# Side-chain changes in a nanobody against an Enterococcus acyltransferase

The target was an acyltransferase from Enterococcus.

Target sequence: MDPIIEKRLKLINTFENNQLRILLFRKSVRSCGEELFLGKDVFFLSGSNITIGKNVIVMDNVCFLDFDTINIGNNVIIGEGVTVYPGVTVGDNVILNPFTVVKKSIF

Starting nanobody, numbered sequentially along the chain: EVQLQASGGGLVQAGGSLRLSCAASRSLSDFAAMGWYRQAPGKQRELVASIRYFGNTIYPDSVKGRFAISRDNAENTVYLQMNSLKPEDTAVYYCNTLDFRGRNFWGQGTQVTVSS

Predicted starting complex, target first:
Amino acid sequence: MDPIIEKRLKLINTFENNQLRILLFRKSVRSCGEELFLGKDVFFLSGSNITIGKNVIVMDNVCFLDFDTINIGNNVIIGEGVTVYPGVTVGDNVILNPFTVVKKSIF
Amino acid sequence: EVQLQASGGGLVQAGGSLRLSCAASRSLSDFAAMGWYRQAPGKQRELVASIRYFGNTIYPDSVKGRFAISRDNAENTVYLQMNSLKPEDTAVYYCNTLDFRGRNFWGQGTQVTVSS
């Protein structure tokens, strides 16, 4: 785990002001569209391999294993405790139920 | 290349408690997630508890409030405290680790049997 990324994740997950959390998260990923909801205790490996569309809901304890590129489409709901594997694309309008492990792309 | 040794299962009466242990052959800092799954005969393996890299914990509703996952990083060990056990908790319990590349490592199962 890169110490710089670890510190950034700790900041994202300890800020009480949700708008500051979202701002720091947006600066950590490759790209992120408007209207992000960001739950607590999120994880990413680098952030720089993640692209996120608009109107995405990221619930609590979501884990992005962005060892390889992860692409999240528009209007996606990522349920609590979901894990997204390296190289996965989640298409537009997908709803990922809580605790889902996304090993392959889903549309 | 990751070995996980689970222990602590057994037979217990309803309302009782058990503590499961899972010793890893590697530092727990190598994993994005560590957890426990269970499988009853004829059922799919299901998540019971997960502890993530930063120590945050996840429980499905079926065990929330009764089970607690924890870890000891110095001993490379993950624990599952199971309280208020019910007959429906009877299953083989497996510990699991997930690395940052998405690889899963599984321990041998340990049987938990809860009698009424």
């Amino acid at each position: 785990m890169d110490p710089i990324i670890e510190k950034r994740l700790k900041l994202i997950n300890t800020f009480e002001n949700n708008q500051l959390r979202i701002l720091l998260f947006r600066k950590s990923v490759r790209s992120c569209g408007e209207e992000l909801f960001l739950g607590k205790d999120v994880f990413f490996l680098s952030g720089s391999n993640i692209t996120i569309g608009k109107n995405v809901i990221v619930m609590d304890n979501v884990c992005f294993l962005d060892f390889d590129t992860i692409n999240i489409g528009n209007n996606v709901i990522i349920g609590e405790g979901v894990t997204v594997y390296p190289g996965v694309t989640v298409g537009d309008n997908v709803i990922l139920n809580p605790f889902t492990v996304v090993k392959k792309s889903i549309f | 290349e990751v070995q996980l040794q689970a222990s602590g299962g057994g037979l217990v009466q309803a309302g009782g408690s058990l503590r499961l242990s899972c010793a890893a052959s590697r530092s727990l800092s190598d994993f994005a997630a560590m957890g426990w799954y269970r499988q009853a005969p004829g059922k799919q393996r299901e998540l019971v508890a997960s502890i993530r890299y930063f120590g945050n914990t996840i429980y499905p509703d079926s065990v929330k409030g009764r089970f607690a996952i924890s870890r000891d990083n110095a001993e490379n060990t993950v624990y599952l405290q199971m309280n208020s056990l019910k007959p429906e908790d009877t299953a083989v319990y497996y510990c699991n680790t997930l690395d940052f590349r998405g690889r899963n490592f599984w321990g041998q199962g340990t049987q938990v049997t809860v009698s009424s």

The structures and binding effects described here, however plausible, were computed rather than measured.

## Round 1: L98F and N104D

With L98F and N104D, both in CDR3, the nanobody's predicted grip on the target tightened. F98 kept leucine's contacts with target L65 and Y85 and also reached T83. D104 preserved the hydrogen bond to target Y85, while its negative charge added a salt bridge with K103.

Elsewhere, binder P60 settled against target F99, while binder Y53 and G102 lost their hydrogen bonds to target E6 and Y85, respectively. The salt bridge was a plausible source of the gain, but neither change was tested alone. Both were carried forward.

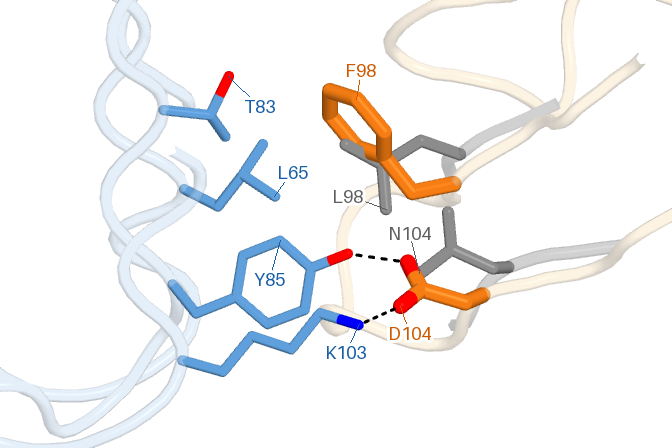
L98F and N104D, with old side chains in gray, new ones in orange, and target L65, T83, Y85 and K103 in blue. The close-ups each come from a single predicted structure, whose polar contacts are dashed; the text goes by what most predictions agree on, which may be fewer bonds.

## Round 2: R52N and F98L

Built from the running best, the R52N and F98L variant was predicted to be much the weaker binder, and it could not be placed reliably on the target. In CDR2, R52 had donated hydrogen bonds to target T83 and the backbone of G81, which the shorter asparagine might not reach. Since F98L merely restored the starting residue, losing arginine was the likelier cause. Neither change was kept.

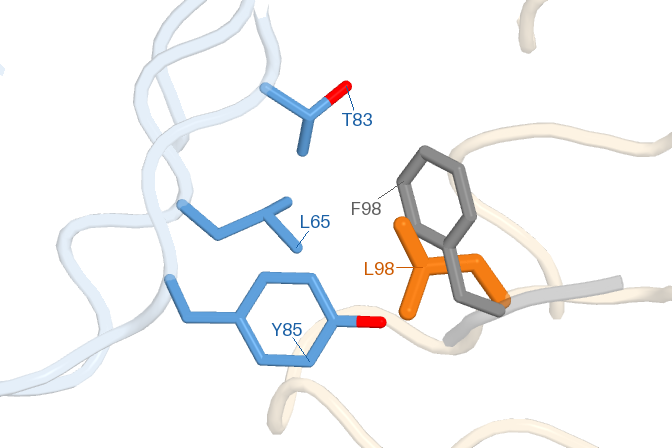
F98L beside target L65, T83 and Y85.

## Round 3: F54Y and R101P

Introduced together, F54Y and R101P were a setback for predicted binding. In CDR2, F54 had rested against target F43 and the helix residues E6, L9 and K10. Tyrosine lost L9 and K10, perhaps because its added hydroxyl was hard to accommodate. In CDR3, P101 retained arginine's contact with target F67, though proline may have strained the loop. Either change could have mattered, and both were dropped.

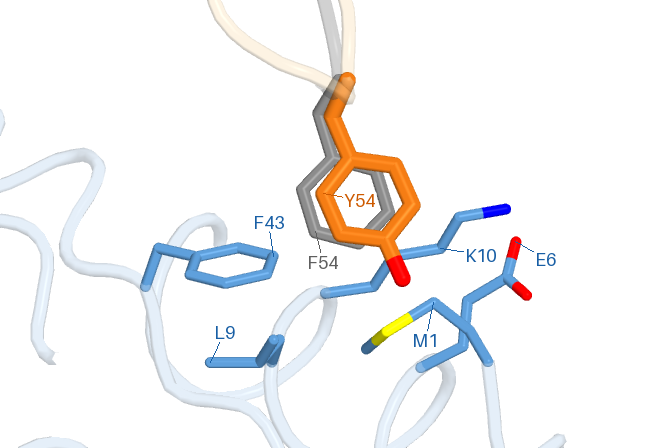
F54Y among target M1, E6, L9, K10 and F43.

## Round 4: F54L

Computed binding strength for the F54L variant was far higher than for the running best. Leucine kept the contacts with target E6, L9 and F43 and gave up K10, so the contacts alone did not explain the gain. Possibly a smaller, more flexible hydrophobic side chain fitted between the target's helix and F43 more comfortably than an aromatic ring. F54L joined the running best.

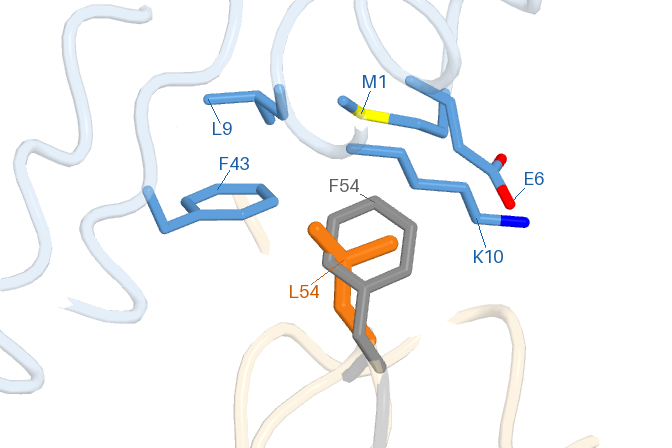
F54L among target M1, E6, L9, K10 and F43.

## Round 5: F100Y and D104T

Under F100Y and D104T, both in CDR3, predicted affinity fell sharply, and no dependable model of the complex emerged. Binder F100 had lain against target F43 and L45, a greasy surface where a hydroxyl might lack a hydrogen-bond partner. Threonine, being neutral, could not replace the salt bridge from binder D104 to target K103. These possible costs could not be separated, and the running best stood.

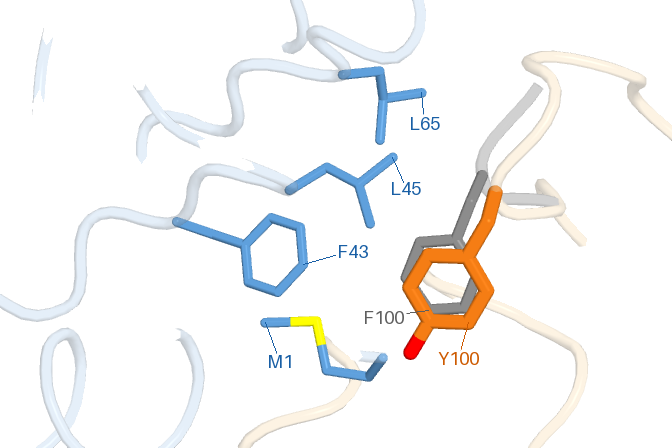
F100Y laid onto the earlier design's pose, with target M1, F43, L45 and L65.

## Round 6: D30S and F98L

With D30S and F98L, the nanobody ranked above the running best in predicted binding. Position 30, in CDR1, made no lasting contact with the target as either aspartate or serine. Binder F98 had by now been touching target L65 and T83, and the restored leucine exchanged T83 for Y85.

The ring of target Y85 may have offered a better hydrophobic partner, although removing a negative charge from CDR1 could also have helped indirectly. Both changes were carried forward, alongside F54L and N104D.

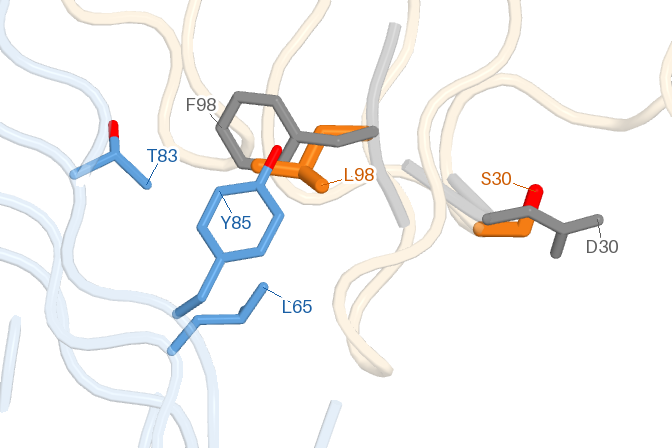
F98L and D30S, shown with target L65, T83 and Y85.

## Round 7: G102L

The modelled grip of the G102L variant loosened greatly, and its position on the target became uncertain. This CDR3 glycine had only grazed target L65, Y85 and P86, but light contact need not mean spare room. Leucine may have crowded those residues, or disfavored a backbone bend that glycine adopts easily. Glycine stayed.

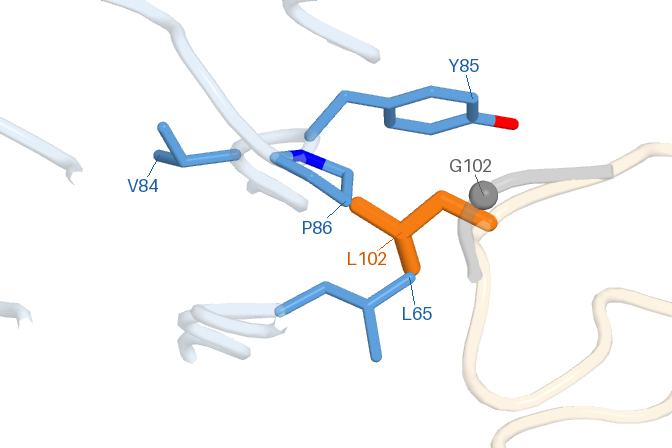
G102L laid onto the earlier design's pose, with target L65, V84, Y85 and P86.

## Round 8: Y59S and D104I

The Y59S and D104I variant, made from the running best, was predicted to bind far more weakly. Position 59, in CDR2, only brushed target F99 before and after. Isoleucine at 104, however, lost both the hydrogen bond to target Y85 and the salt bridge with K103, since a hydrocarbon side chain can make neither.

Binder G102 regained its backbone hydrogen bond to target Y85, while binder P60 slipped off target F99. The lost aspartate interactions were the most evident explanation, though Y59S could have contributed. Both changes were discarded.

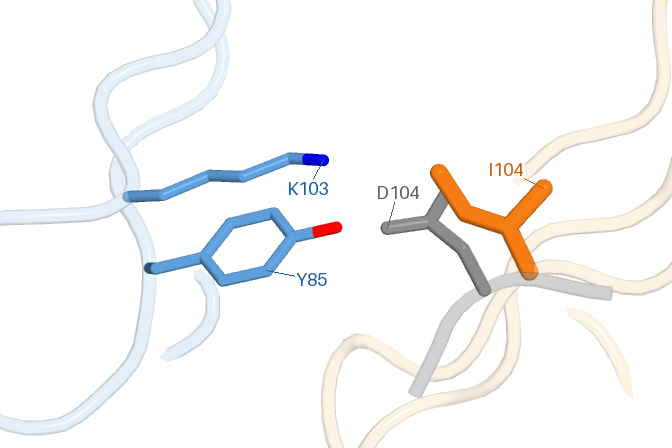
D104I beside target Y85 and K103.

## Round 9: I58H and F100M

Introduced into this binder, I58H and F100M were a large setback for computed binding. In CDR2, H58 kept isoleucine's contacts with target N61 and F99 and added E80, while binder R52 gained a hydrogen bond to the backbone of target N61. M100 still met target F43 and L45 but lost M1, which F100 reached in the running best.

Added contacts thus did not guarantee a better prediction. A polar histidine may have suited target F99 poorly, or methionine may have covered its patch less well than a flat ring. Neither was retained.

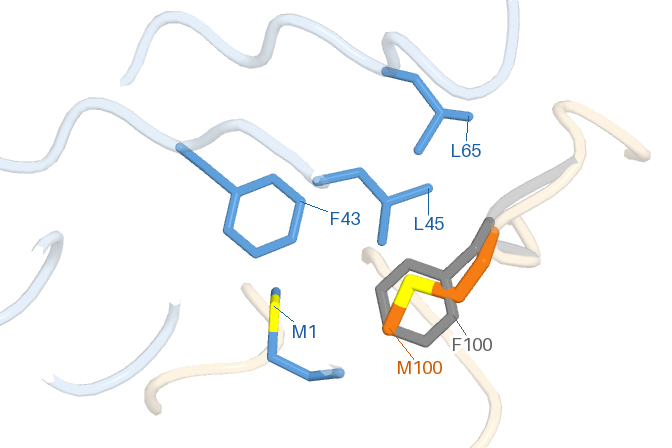
F100M among target M1, F43, L45 and L65.

## Round 10: Y53D and R101S

Under Y53D and R101S, expected affinity dropped steeply, leaving no trustworthy arrangement to inspect. In CDR2, Y53 had nestled against target M1, E6 and F43 and had recovered its hydrogen bond to E6. Aspartate would remove the ring and bring a negative charge near that glutamate. Serine at 101 would probably be too short to reach target F67 as arginine had. Either could explain the drop, and the pair was set aside.

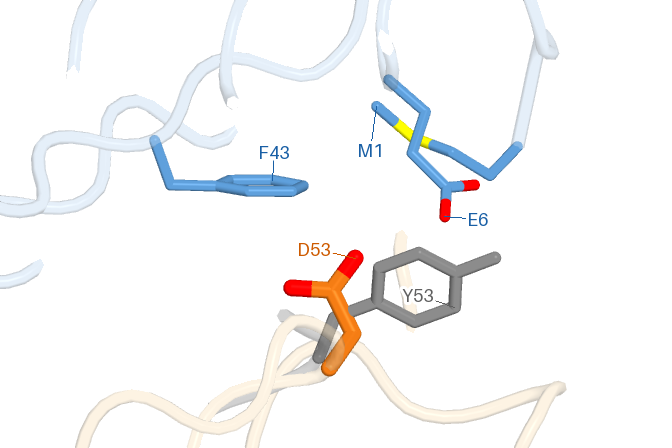
Y53D laid onto the earlier design's pose, with target M1, E6 and F43.

## Round 11: Y53P

With Y53P, the nanobody was predicted to rank far below the running best. Proline touched target F43 and C63 but lost M1 and E6, including the hydrogen bond. Its binder neighbor L54 also came away from target E6 and L9, suggesting that the change had disturbed how the loop met the helix. Tyrosine was kept.

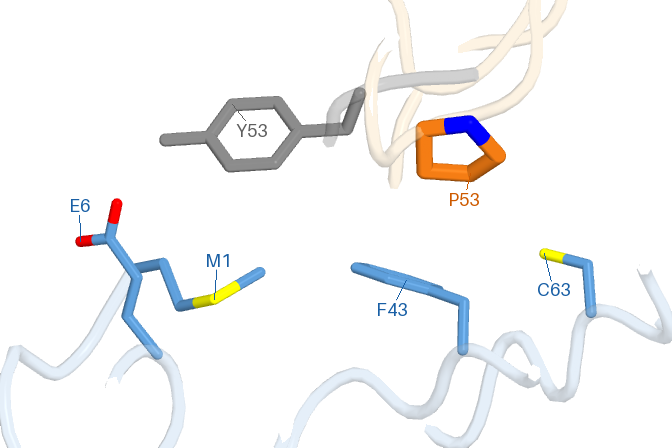
Y53P among target M1, E6, F43 and C63.

## Round 12: I58H and L98F

Modelled binding strength for the I58H and L98F variant was far lower than for the running best. H58 stayed against target N61 and F99 and added a hydrogen bond to N61, whose backbone again accepted one from binder R52. F98 kept target L65 but traded Y85 for T83, reversing the shift of round 6.

Both variants containing H58 had now fared badly, perhaps because burying a polar ring cost more than the new bonds repaid. Histidine was never tested alone, however, and F98 was also suspect. The running best was unchanged.

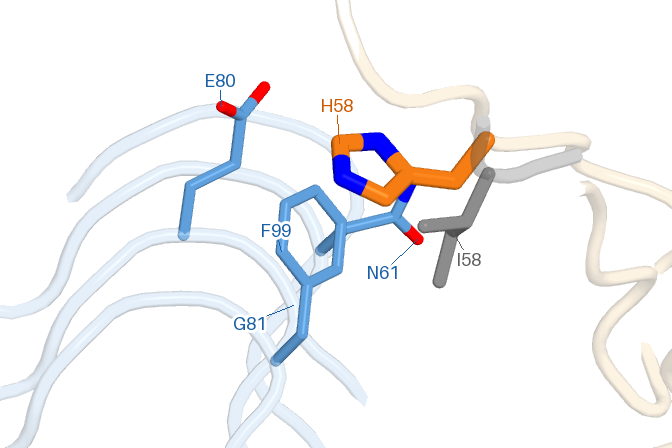
I58H among target N61, E80, G81 and F99.

## Round 13: N56M and D104E

The predicted grip of the N56M and D104E variant loosened drastically, and its placement was unreliable. In CDR2, N56 had sat against target D41 and hydrogen-bonded to N61, a polar setting ill matched to methionine. Glutamate at 104 preserved the charge, but its extra length might have misaligned it with target Y85 and K103. Their separate effects remained unknown, and neither was carried forward.

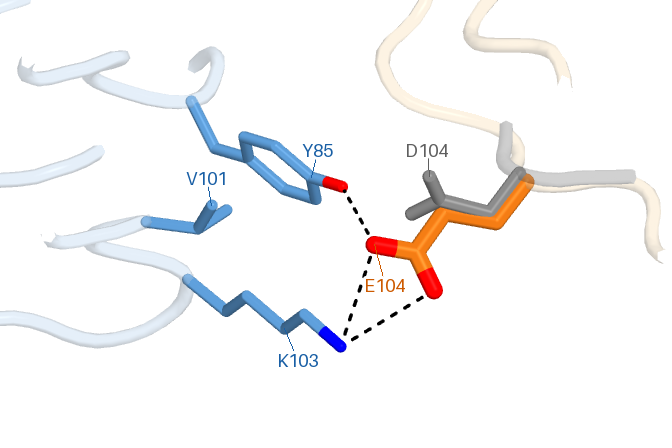
D104E beside target Y85, V101 and K103.

## Round 14: L54P

Built from the running best, the L54P variant was computed to be a far weaker binder, with no convincing bound structure. Proline is nonpolar, but its ring closes onto the backbone and restricts it. It probably could not match leucine's reach toward target E6, L9 and F43, and it may have distorted CDR2. Leucine remained.

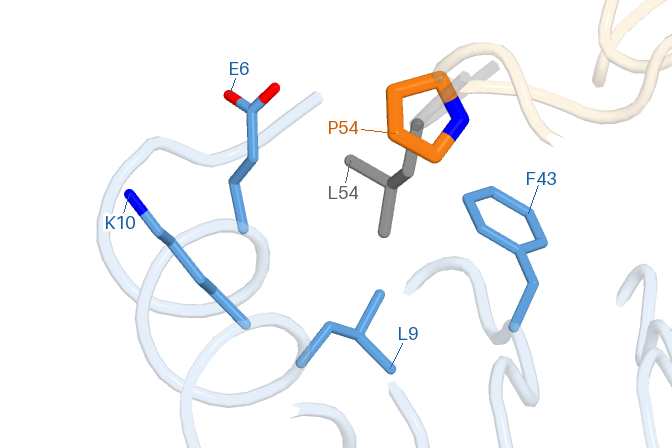
L54P with target E6, L9, K10 and F43.

## Round 15: L54H

Introduced alone, L54H was a severe setback for predicted binding. The complex was too uncertain for new contacts to be read. Histidine would put a polar, rigid ring where leucine had met the hydrophobic target residues L9 and F43, so both shape and polarity may have counted against it. The change was dropped.

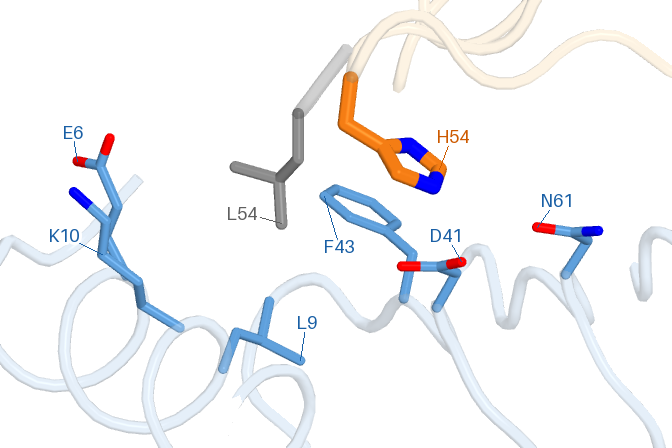
L54H with target E6, L9, K10, D41, F43 and N61.

## Round 16: L54F and N56R

Under L54F and N56R, computed affinity went down markedly. F54 regained target K10 while keeping E6, L9 and F43. R56 preserved asparagine's contacts and added a salt bridge with target D41, and binder R52 gained a hydrogen bond to the backbone of target N61.

These richer contacts did not account for the decline. Round 4 had isolated a strong predicted preference for leucine at 54, so reversing that change was a likely cause, leaving the effect of R56 unresolved. Neither change was kept.

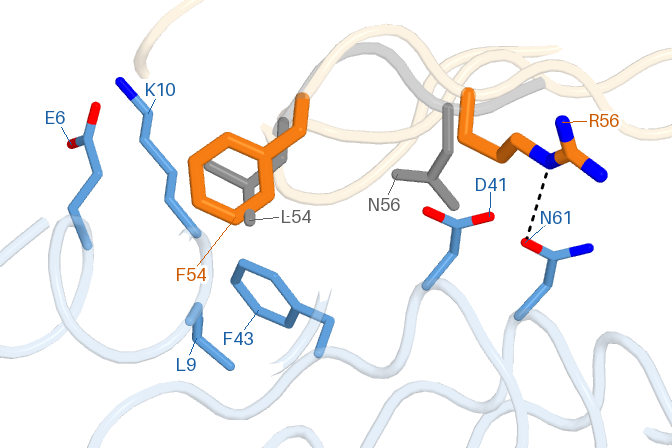
L54F and N56R with target E6, L9, K10, D41, F43 and N61.

## The resulting design and what the target favors

The overall best design came from round 6 and was predicted to bind far better than the starting nanobody, with a confidently modelled interface. It carried D30S, F54L and N104D, position 98 having returned to leucine.

Final sequence: EVQLQASGGGLVQAGGSLRLSCAASRSLSSFAAMGWYRQAPGKQRELVASIRYLGNTIYPDSVKGRFAISRDNAENTVYLQMNSLKPEDTAVYYCNTLDFRGRDFWGQGTQVTVSS

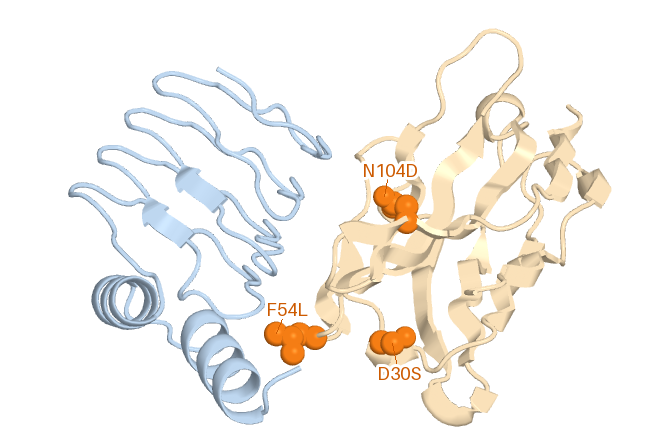
The whole final complex, with the target in pale blue, the binder in pale orange and side chains that differ from the start as orange spheres.

The predictions favored a hydrophobic interface carried mainly by CDR2 and CDR3. The clearest preference was for leucine at binder position 54, against target E6, L9 and F43. Binder Y53 and F100 supplied aromatic rings around target M1 and F43, L98 met target L65 and Y85, and R101 lay along target F67. Binder I58 covered target F99 together with framework residues L47 and P60.

The favored design also had well-matched polar groups: binder R52 bonded to target G81 and T83, Y53 to target E6, N56 to target N61, and the short, acidic D104 to target Y85 and K103. Many of these positions were changed only in pairs, so their individual requirements were less certain.

The predictions argued most directly against proline at binder positions 53 or 54, phenylalanine or histidine at 54, and a bulky leucine in place of G102. More tentatively, they disfavored histidine at 58 and replacing R52, F100 or D104. On this target, side chains that suited the local shape and polarity appeared to matter more than additional contacts.